The target is an isochorismatase-like domain-containing protein.

Target sequence: MVLSNIDAKNSVLLIIDLQALLAPAIKDFPNILKSTLQLAQAGIIHGVPVLITEQYVKGLGETNQQIKNTLPNATYFHKTYFSACAEPGFVDKLKSYGKKQVIVVGTEAHVCVLQTCLDLIENGFEVIIVHDGVGSRNPQHKNLAIEQLRQAGSVISCAEIVIFQWTKKAATPTFKKILPIIK

Starting minibinder sequence: QSYIEQLYEKYQRLYKINDKRLDYLFKEDEASPGEKAKYQKKIAKYEKKIAKVFAEQAKLDAKEEKANQ

Co-folded model of the target and the binder:
């Protein structure tokens, strides 16, 4: 009942653990990266704040360099909990934006994404899972995570659906900036 | 060879290198103080290999961005 049409003024982009040394284990990572960069670029145009998590940086490395280059002003949270919500200060920071819609990309879908998003729902957020922006080493693990998140009340979406909902109207100056991003 | 094919090749190299590096990170965590140094040396070796692949990837990404201008 809390799900509504996606609005850029009510959205935060949450990027979970898209890390350079985790990426090699995830076959679909190039597609996840493409979708994430589209959302990041569109998010800048729409003024959508971005929050980035990093798991066990010692072992998994830092966030992908292209994401870092696109989002130089994003806020980072380092964590060792699988759920980002268990990390001290994370939920308070997210609430501080005053926005209810959390647009989620990241890896792994069945670990950090799943546990974070279940906790986000418990904290009263509207969770939108970007299907082409999440992945796991094993695609069946992603499929199960998506099913659990849908049953828990998440919206299962994709990058282009979110970007068009943010944009709302064709033939505007904003739409002309958005169009090259989704080509 | 396309950009995407070259990117996948670098990911395969990174995966193999970091798999070994992670093994040594775990061994270092469990090691007695007297044994940590040998694992730290192995970790440093693999970190140099990773840095080389990241440098190659940065060159690949820059070439792709220039070609798209």
């Amino acid at each position: 009942m809390v799900l509504s049409n996606i609005d850029a003024k009510n959205s935060v982009l949450l990027i979970i653990d898209l890390q350079a040394l985790l990426a090699p284990a995830i076959k679909d990572f190039p597609n996840i990266l493409k979708s994430t960069l589209q959302l990041a670029q569109a998010g800048i145009i729409h003024g959508v704040p971005v929050l980035i998590t990093e798991q066990y940086v010692k072992g998994l490395g830092e966030t992908n360099q292209q994401i870092k280059n696109t989002l130089p002003n994003a806020t980072y949270f380092h964590k060792t909990y699988f759920s980002a919500c268990a990390e001290p200060g994370f939920v308070d920071k997210l609430k501080s934006y005053g926005k209810k819609q959390v647009i989620v990309v990241g890896t792994e879908a069945h670990v950090c994404v799943l546990q974070t998003c279940l906790d986000l729902i418990e904290n009263g957020f509207e969770v939108i899972i970007v299907h082409d922006g999440v992945g796991s080493r094993n695609p069946q693990h992603k499929n199960l995570a998506i099913e659990q998140l849908r049953q828990a009340g998440s919206v299962i979406s994709c990058a282009e659906i979110v970007i068009f909902q943010w944009t709302k109207k064709a033939a505007t100056p904003t739409f002309k900036k958005i169009l090259p991003i989704i080509k | 060879q396309s950009y995407i094919e070259q990117l996948y090749e670098k990911y395969q190299r990174l995966y193999k290198i970091n798999d070994k590096r992670l093994d040594y990170l775990f061994k270092e965590d469990e090691a007695s103080p007297g044994e940590k140094a040998k694992y730290q040396k192995k970790i440093a070796k693999y970190e140099k290999k990773i840095a080389k692949v990241f440098a190659e990837q940065a060159k690949l990404d820059a070439k792709e961005e220039k070609a798209n201008q």

Every structure and effect described here comes from computational prediction, not measurement.

## Trial 1: E64→Q

E64, on the binder's second helix, had no lasting contact with the target. E64→Q left predicted binding essentially unchanged. Q64 also stayed off the interface, probably explaining why the charge mattered little. The starting design remained the parent.

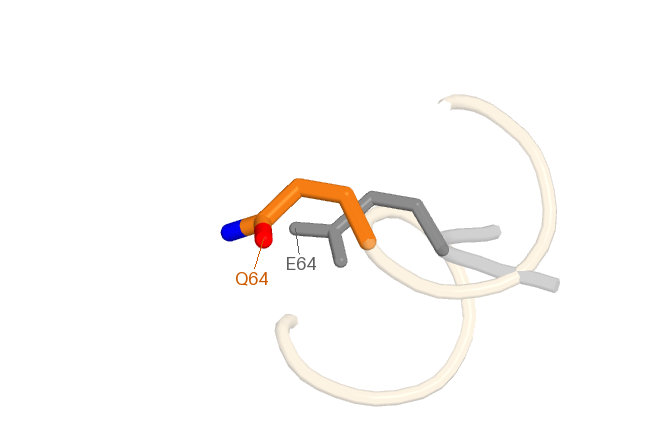
E64→Q, with no target residue near enough to draw; close-ups show old side chains in gray, new ones in orange and target residues in blue. Here and below, any dashes link polar atoms that lie close in one sampled model; only those that persist from model to model count as bonds in the text.

## Trial 2: L14→R + N18→L

On the first helix, L14 lay against target P24, while N18 touched target L21 and hydrogen-bonded to the target backbone at G59. L14→R + N18→L was predicted to impair binding severely and was dropped. No reliable bound arrangement emerged. Arginine brings charge to a nonpolar contact, and leucine's side chain cannot hydrogen-bond, so either could have been responsible.

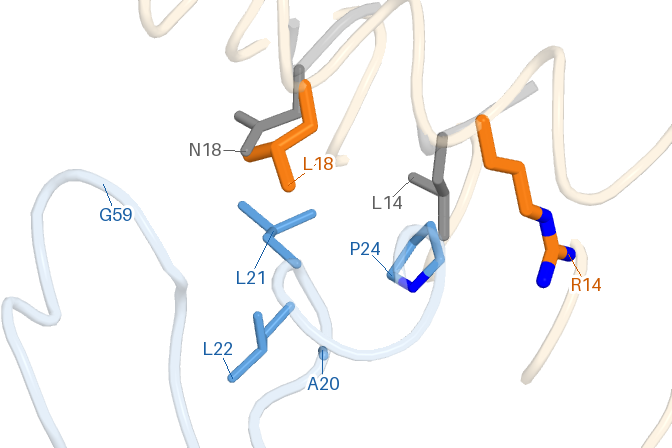
L14→R + N18→L laid onto the parent's pose, with target A20, L21, L22, P24 and G59.

## Trial 3: E28→K + D29→N

E28→K + D29→N replaced two first-helix acids: E28 formed a salt bridge with target K58, and D29 grazed the same lysine. Predicted binding was far weaker, and the parent stayed. The binder could not be placed with confidence. Together the edits turned a negative patch positive, which plausibly repelled K58.

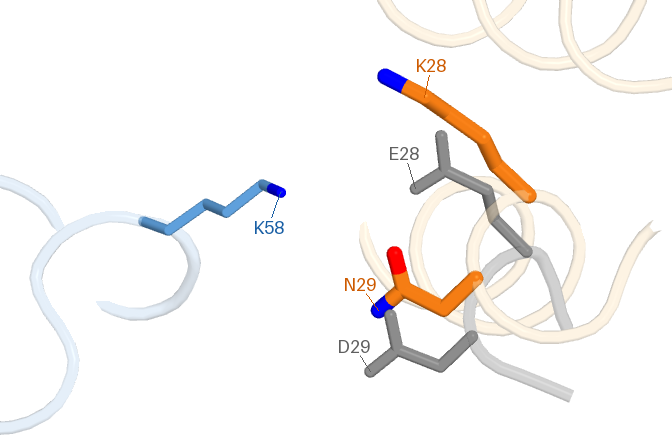
E28→K + D29→N beside target K58.

## Trial 4: N18→I

N18→I changed only the asparagine that touched target L21 and bonded to the G59 backbone. It was computed to be unfavorable and was not kept. I18 packed against target L21 and P24 but lacked the hydrogen bond. Elsewhere, binder Y3 gained a hydrogen bond to target Q66 and binder I4 met target P30, while binder L22 and I50 lost target G59 and L21, respectively. The added contacts apparently could not make up for these losses.

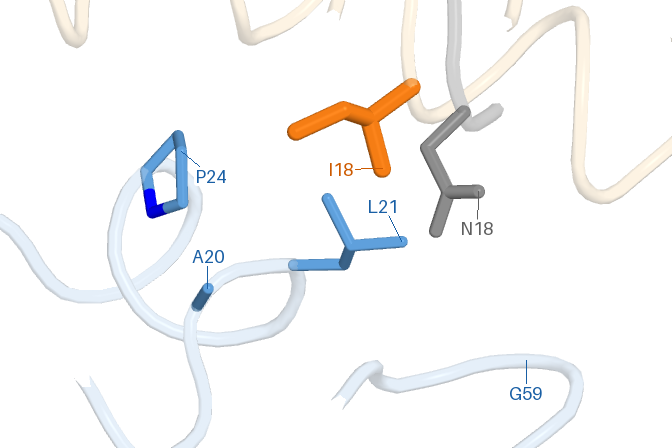
N18→I with target A20, L21, P24 and G59.

## Trial 5: L25→H + D61→H

L25, on the first helix, rested against target K58, and D61, on the second, brushed target Q66. L25→H + D61→H was predicted to impair binding, so the parent stood. H25 still touched K58, and H61 both packed against and hydrogen-bonded to Q66, but binder E28 lost its salt bridge to K58. That loss may have outweighed the gains, though it cannot be assigned to either edit.

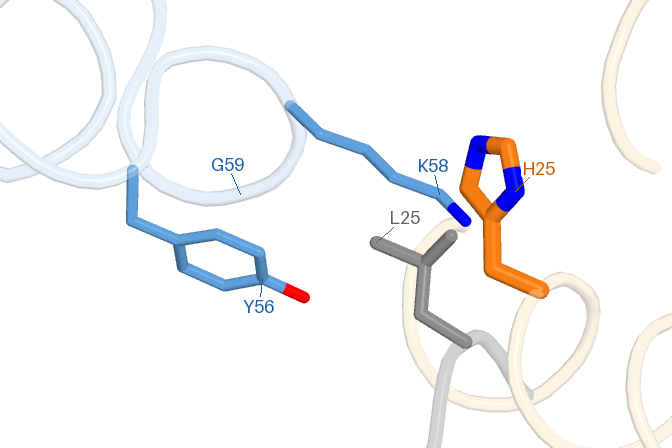
L25→H with target Y56, K58 and G59.

## Trial 6: Y8→M

The first helix's Y8 packed against target P30 and hydrogen-bonded to the target backbone at K27. With Y8→M, predicted binding was stronger, and this variant became the parent. M8 kept only the P30 contact, so the hydrogen bond was dispensable. A flexible methionine may fit here more easily than a rigid ring, but the contacts alone do not explain the gain.

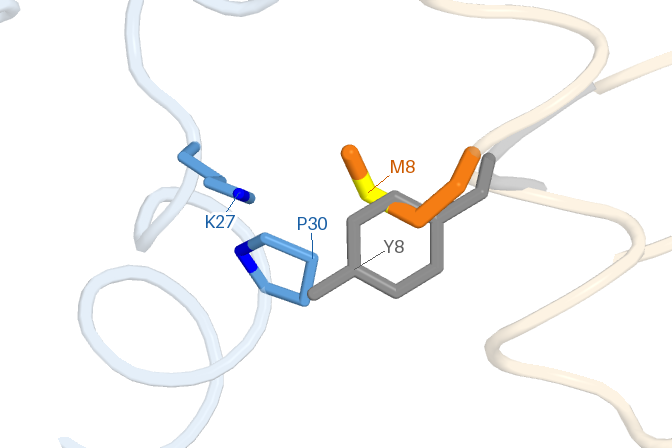
Y8→M with target K27 and P30.

## Trial 7: Y3→H + L25→D

Y3, near the binder's N-terminus, only skimmed target Q66, while L25 lay against target K58. Y3→H + L25→D was computed to be highly unfavorable and was discarded. There was no trustworthy pose to inspect. Aspartate might seem a natural partner for lysine, but it lacks leucine's nonpolar surface and is a poor helix former. An effect of H3 could not be excluded.

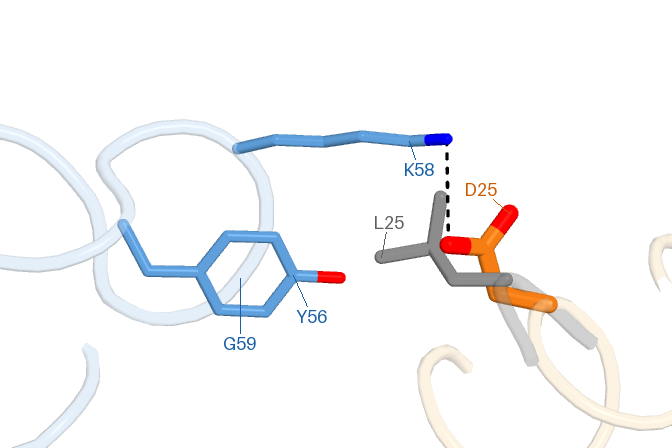
L25→D with target Y56, K58 and G59.

## Trial 8: N18→I

N18→I was tried on the M8 parent, where N18 still contacted target L21 and the G59 backbone. Predicted binding was again weaker, and N18 was retained. I18 touched target L21 and P24 without the hydrogen bond. Binder Y3 bonded to target Q66 and binder Y11 reached target A23, but binder I50 once more lost target L21. The repeat suggested that asparagine's polar anchor, or its fit, was worth more than extra hydrophobic contact.

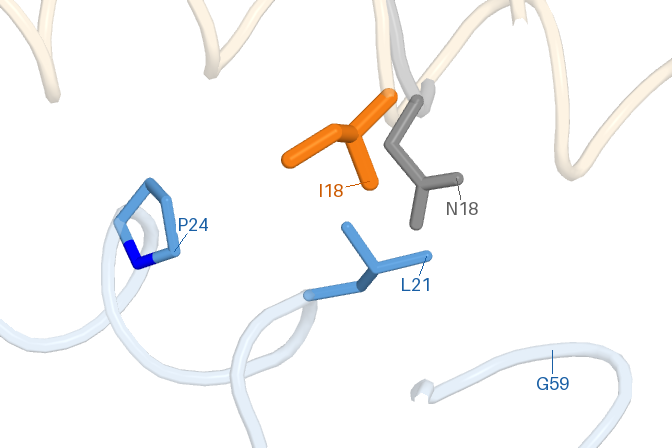
N18→I with target L21, P24 and G59.

## Trial 9: D61→T

In the current parent, D61 sat against target Q66. D61→T was predicted to impair binding and was set aside. T61 made only marginal contact with Q66, and binder E28 lost its salt bridge to target K58. That bridge had also vanished in the variant carrying H61, so aspartate may help to hold the binder's overall position.

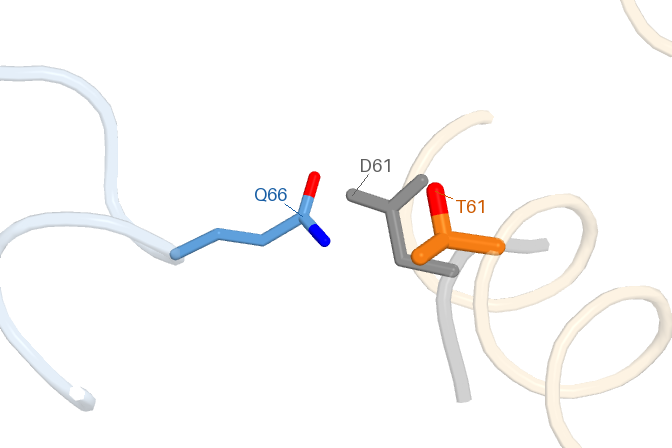
D61→T beside target Q66.

## Trial 10: Y15→L

Y15, midway along the first helix, covered target P24 and A25. Y15→L was computed to be favorable and joined M8 in the new parent. L15 touched the same two residues, so no new contact accounted for the gain. Leucine favors helices and may match this small nonpolar surface better than a bulky ring bearing a hydroxyl.

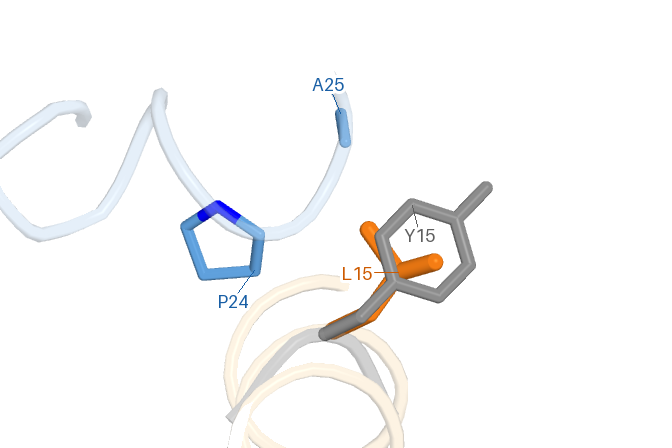
Y15→L with target P24 and A25.

## Trial 11: R21→K + F26→V

R21→K + F26→V altered two first-helix residues. R21 hydrogen-bonded to the target backbone at both K58 and G59, and F26 lightly touched target Y56. Predicted binding became much weaker, leaving the parent in place. K21 bonded only to K58, and V26 had no stable target contact. Arginine's broad guanidinium group can span neighboring carbonyls more readily than lysine's amine, and valine has less reach than phenylalanine, so both edits may have contributed.

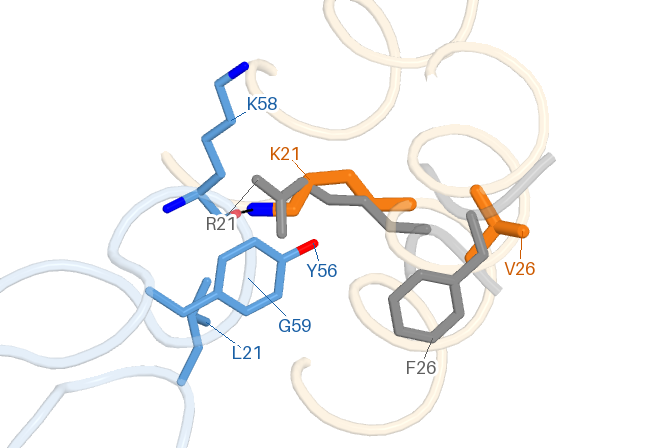
R21→K + F26→V with target L21, Y56, K58 and G59.

## Trial 12: I4→L + E47→S

I4, early in the first helix, just reached target P30, whereas E47, on the second, had no persistent target contact. I4→L + E47→S was predicted to improve binding, and both edits entered the parent. L4 packed against P30, S47 stayed off the interface, and binder F26 settled against target Y56. Closer nonpolar packing was a plausible cause, although neither edit was tested alone.

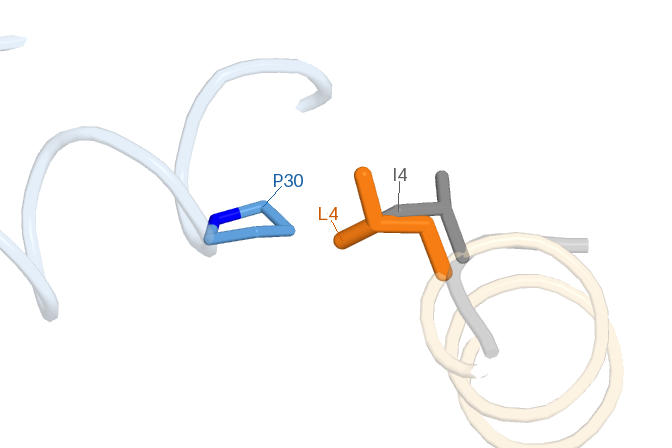
I4→L beside target P30.

## Trial 13: E65→A

E65, near the end of the second helix, made no regular contact with the target. E65→A had no appreciable effect on predicted binding and was not adopted. A65 was likewise uninvolved, suggesting that this position contributed little.

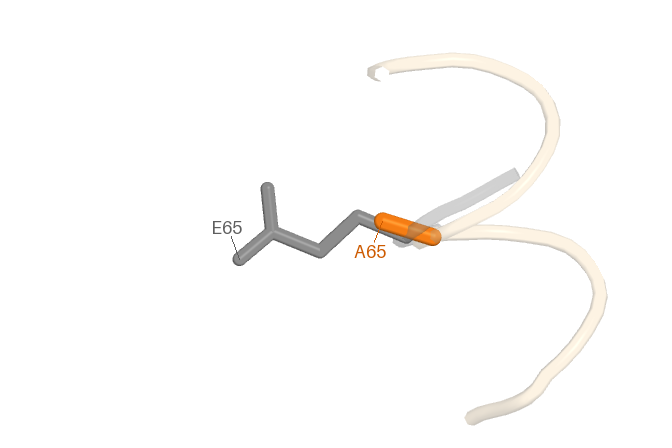
E65→A, with no target residue near enough to draw.

## Trial 14: M8→Q + F54→L

M8 lay against target P30, and F54, on the second helix, covered target A20 and L21. After M8→Q + F54→L, predicted binding was about the same, and the parent was kept. Q8 had no stable contact and L54 only grazed A20. Binder D61 packed against target Q66, while binder D29 lost a salt bridge it had acquired with target K58. The contacts did not explain this tolerance, though other binder residues may have covered P30 and L21 well enough.

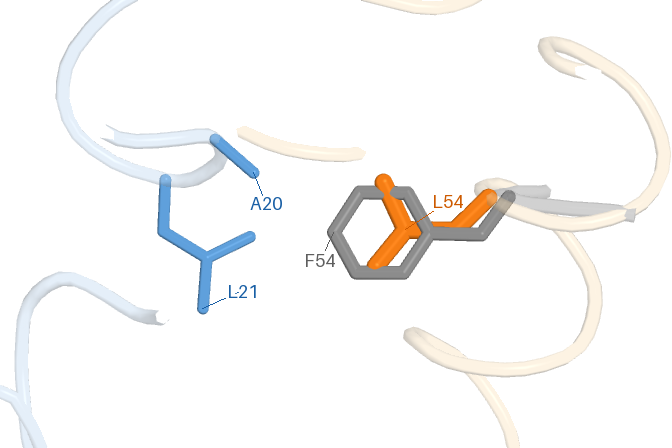
F54→L with target A20 and L21.

## Trial 15: N18→Q + F54→H

N18→Q + F54→H replaced the asparagine contacting target L21 and G59, and the phenylalanine lying over target A20 and L21. The pair was computed to be strongly unfavorable and was rejected. Q18 kept both contacts, including the backbone hydrogen bond, H54 only brushed A20 and L21, and binder D61 packed against target Q66. Since the L54 variant had tolerated reduced packing, histidine's polarity or glutamine's extra length seemed a likelier cause, but the two could not be separated.

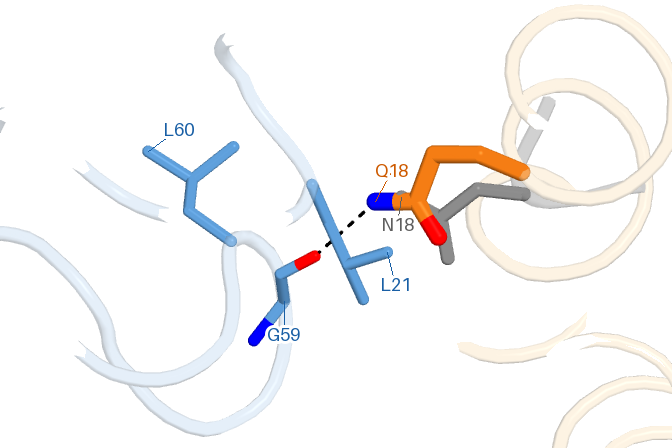
N18→Q with target L21, G59 and L60.

## The final design

The best design came from trial 12 and carried I4→L + Y8→M + Y15→L + E47→S. Its predicted binding was far stronger than that of the starting design, and its interface was modelled with confidence.

Final sequence: QSYLEQLMEKYQRLLKINDKRLDYLFKEDEASPGEKAKYQKKIAKYSKKIAKVFAEQAKLDAKEEKANQ

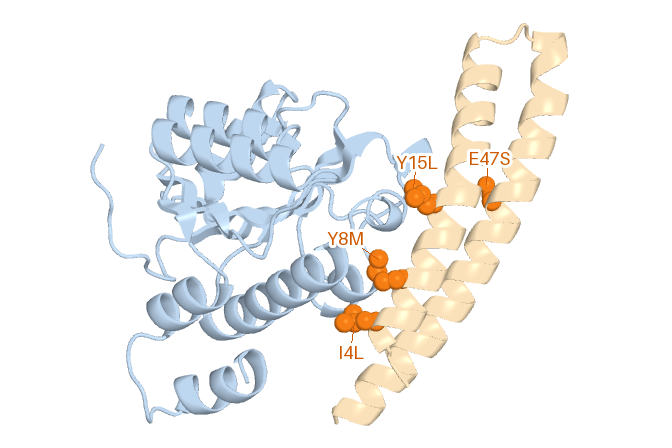
The final complex, with the target in pale blue, the binder in pale orange and side chains that differ from the start as orange spheres.

## What this target wants from a binder

The predictions favored a first helix presenting nonpolar side chains to the target's P24, A25, F29 and P30. Binder L4, L7, M8, Y11, L14 and L15 formed this face, with methionine and leucine preferred over tyrosine at 8 and 15. On the second helix, I50 and F54 covered target L21, and D61 hydrogen-bonded to target Q66.

Around target K58 and G59, the favored arrangement mixed polar and nonpolar contacts. Binder N18 and R21 bonded to the backbone, L22 and L25 packed alongside, F26 met target Y56, and the acids E28 and D29 paired with K58.

The clearest edits to avoid were isoleucine at binder position 18 and threonine at 61. Paired edits also argued, less directly, against charge at 14, lysine at 21, polar residues at 25, valine at 26, loss of the acids at 28 and 29, and histidine at 54. Positions 64 and 65 accepted their edits with little predicted effect.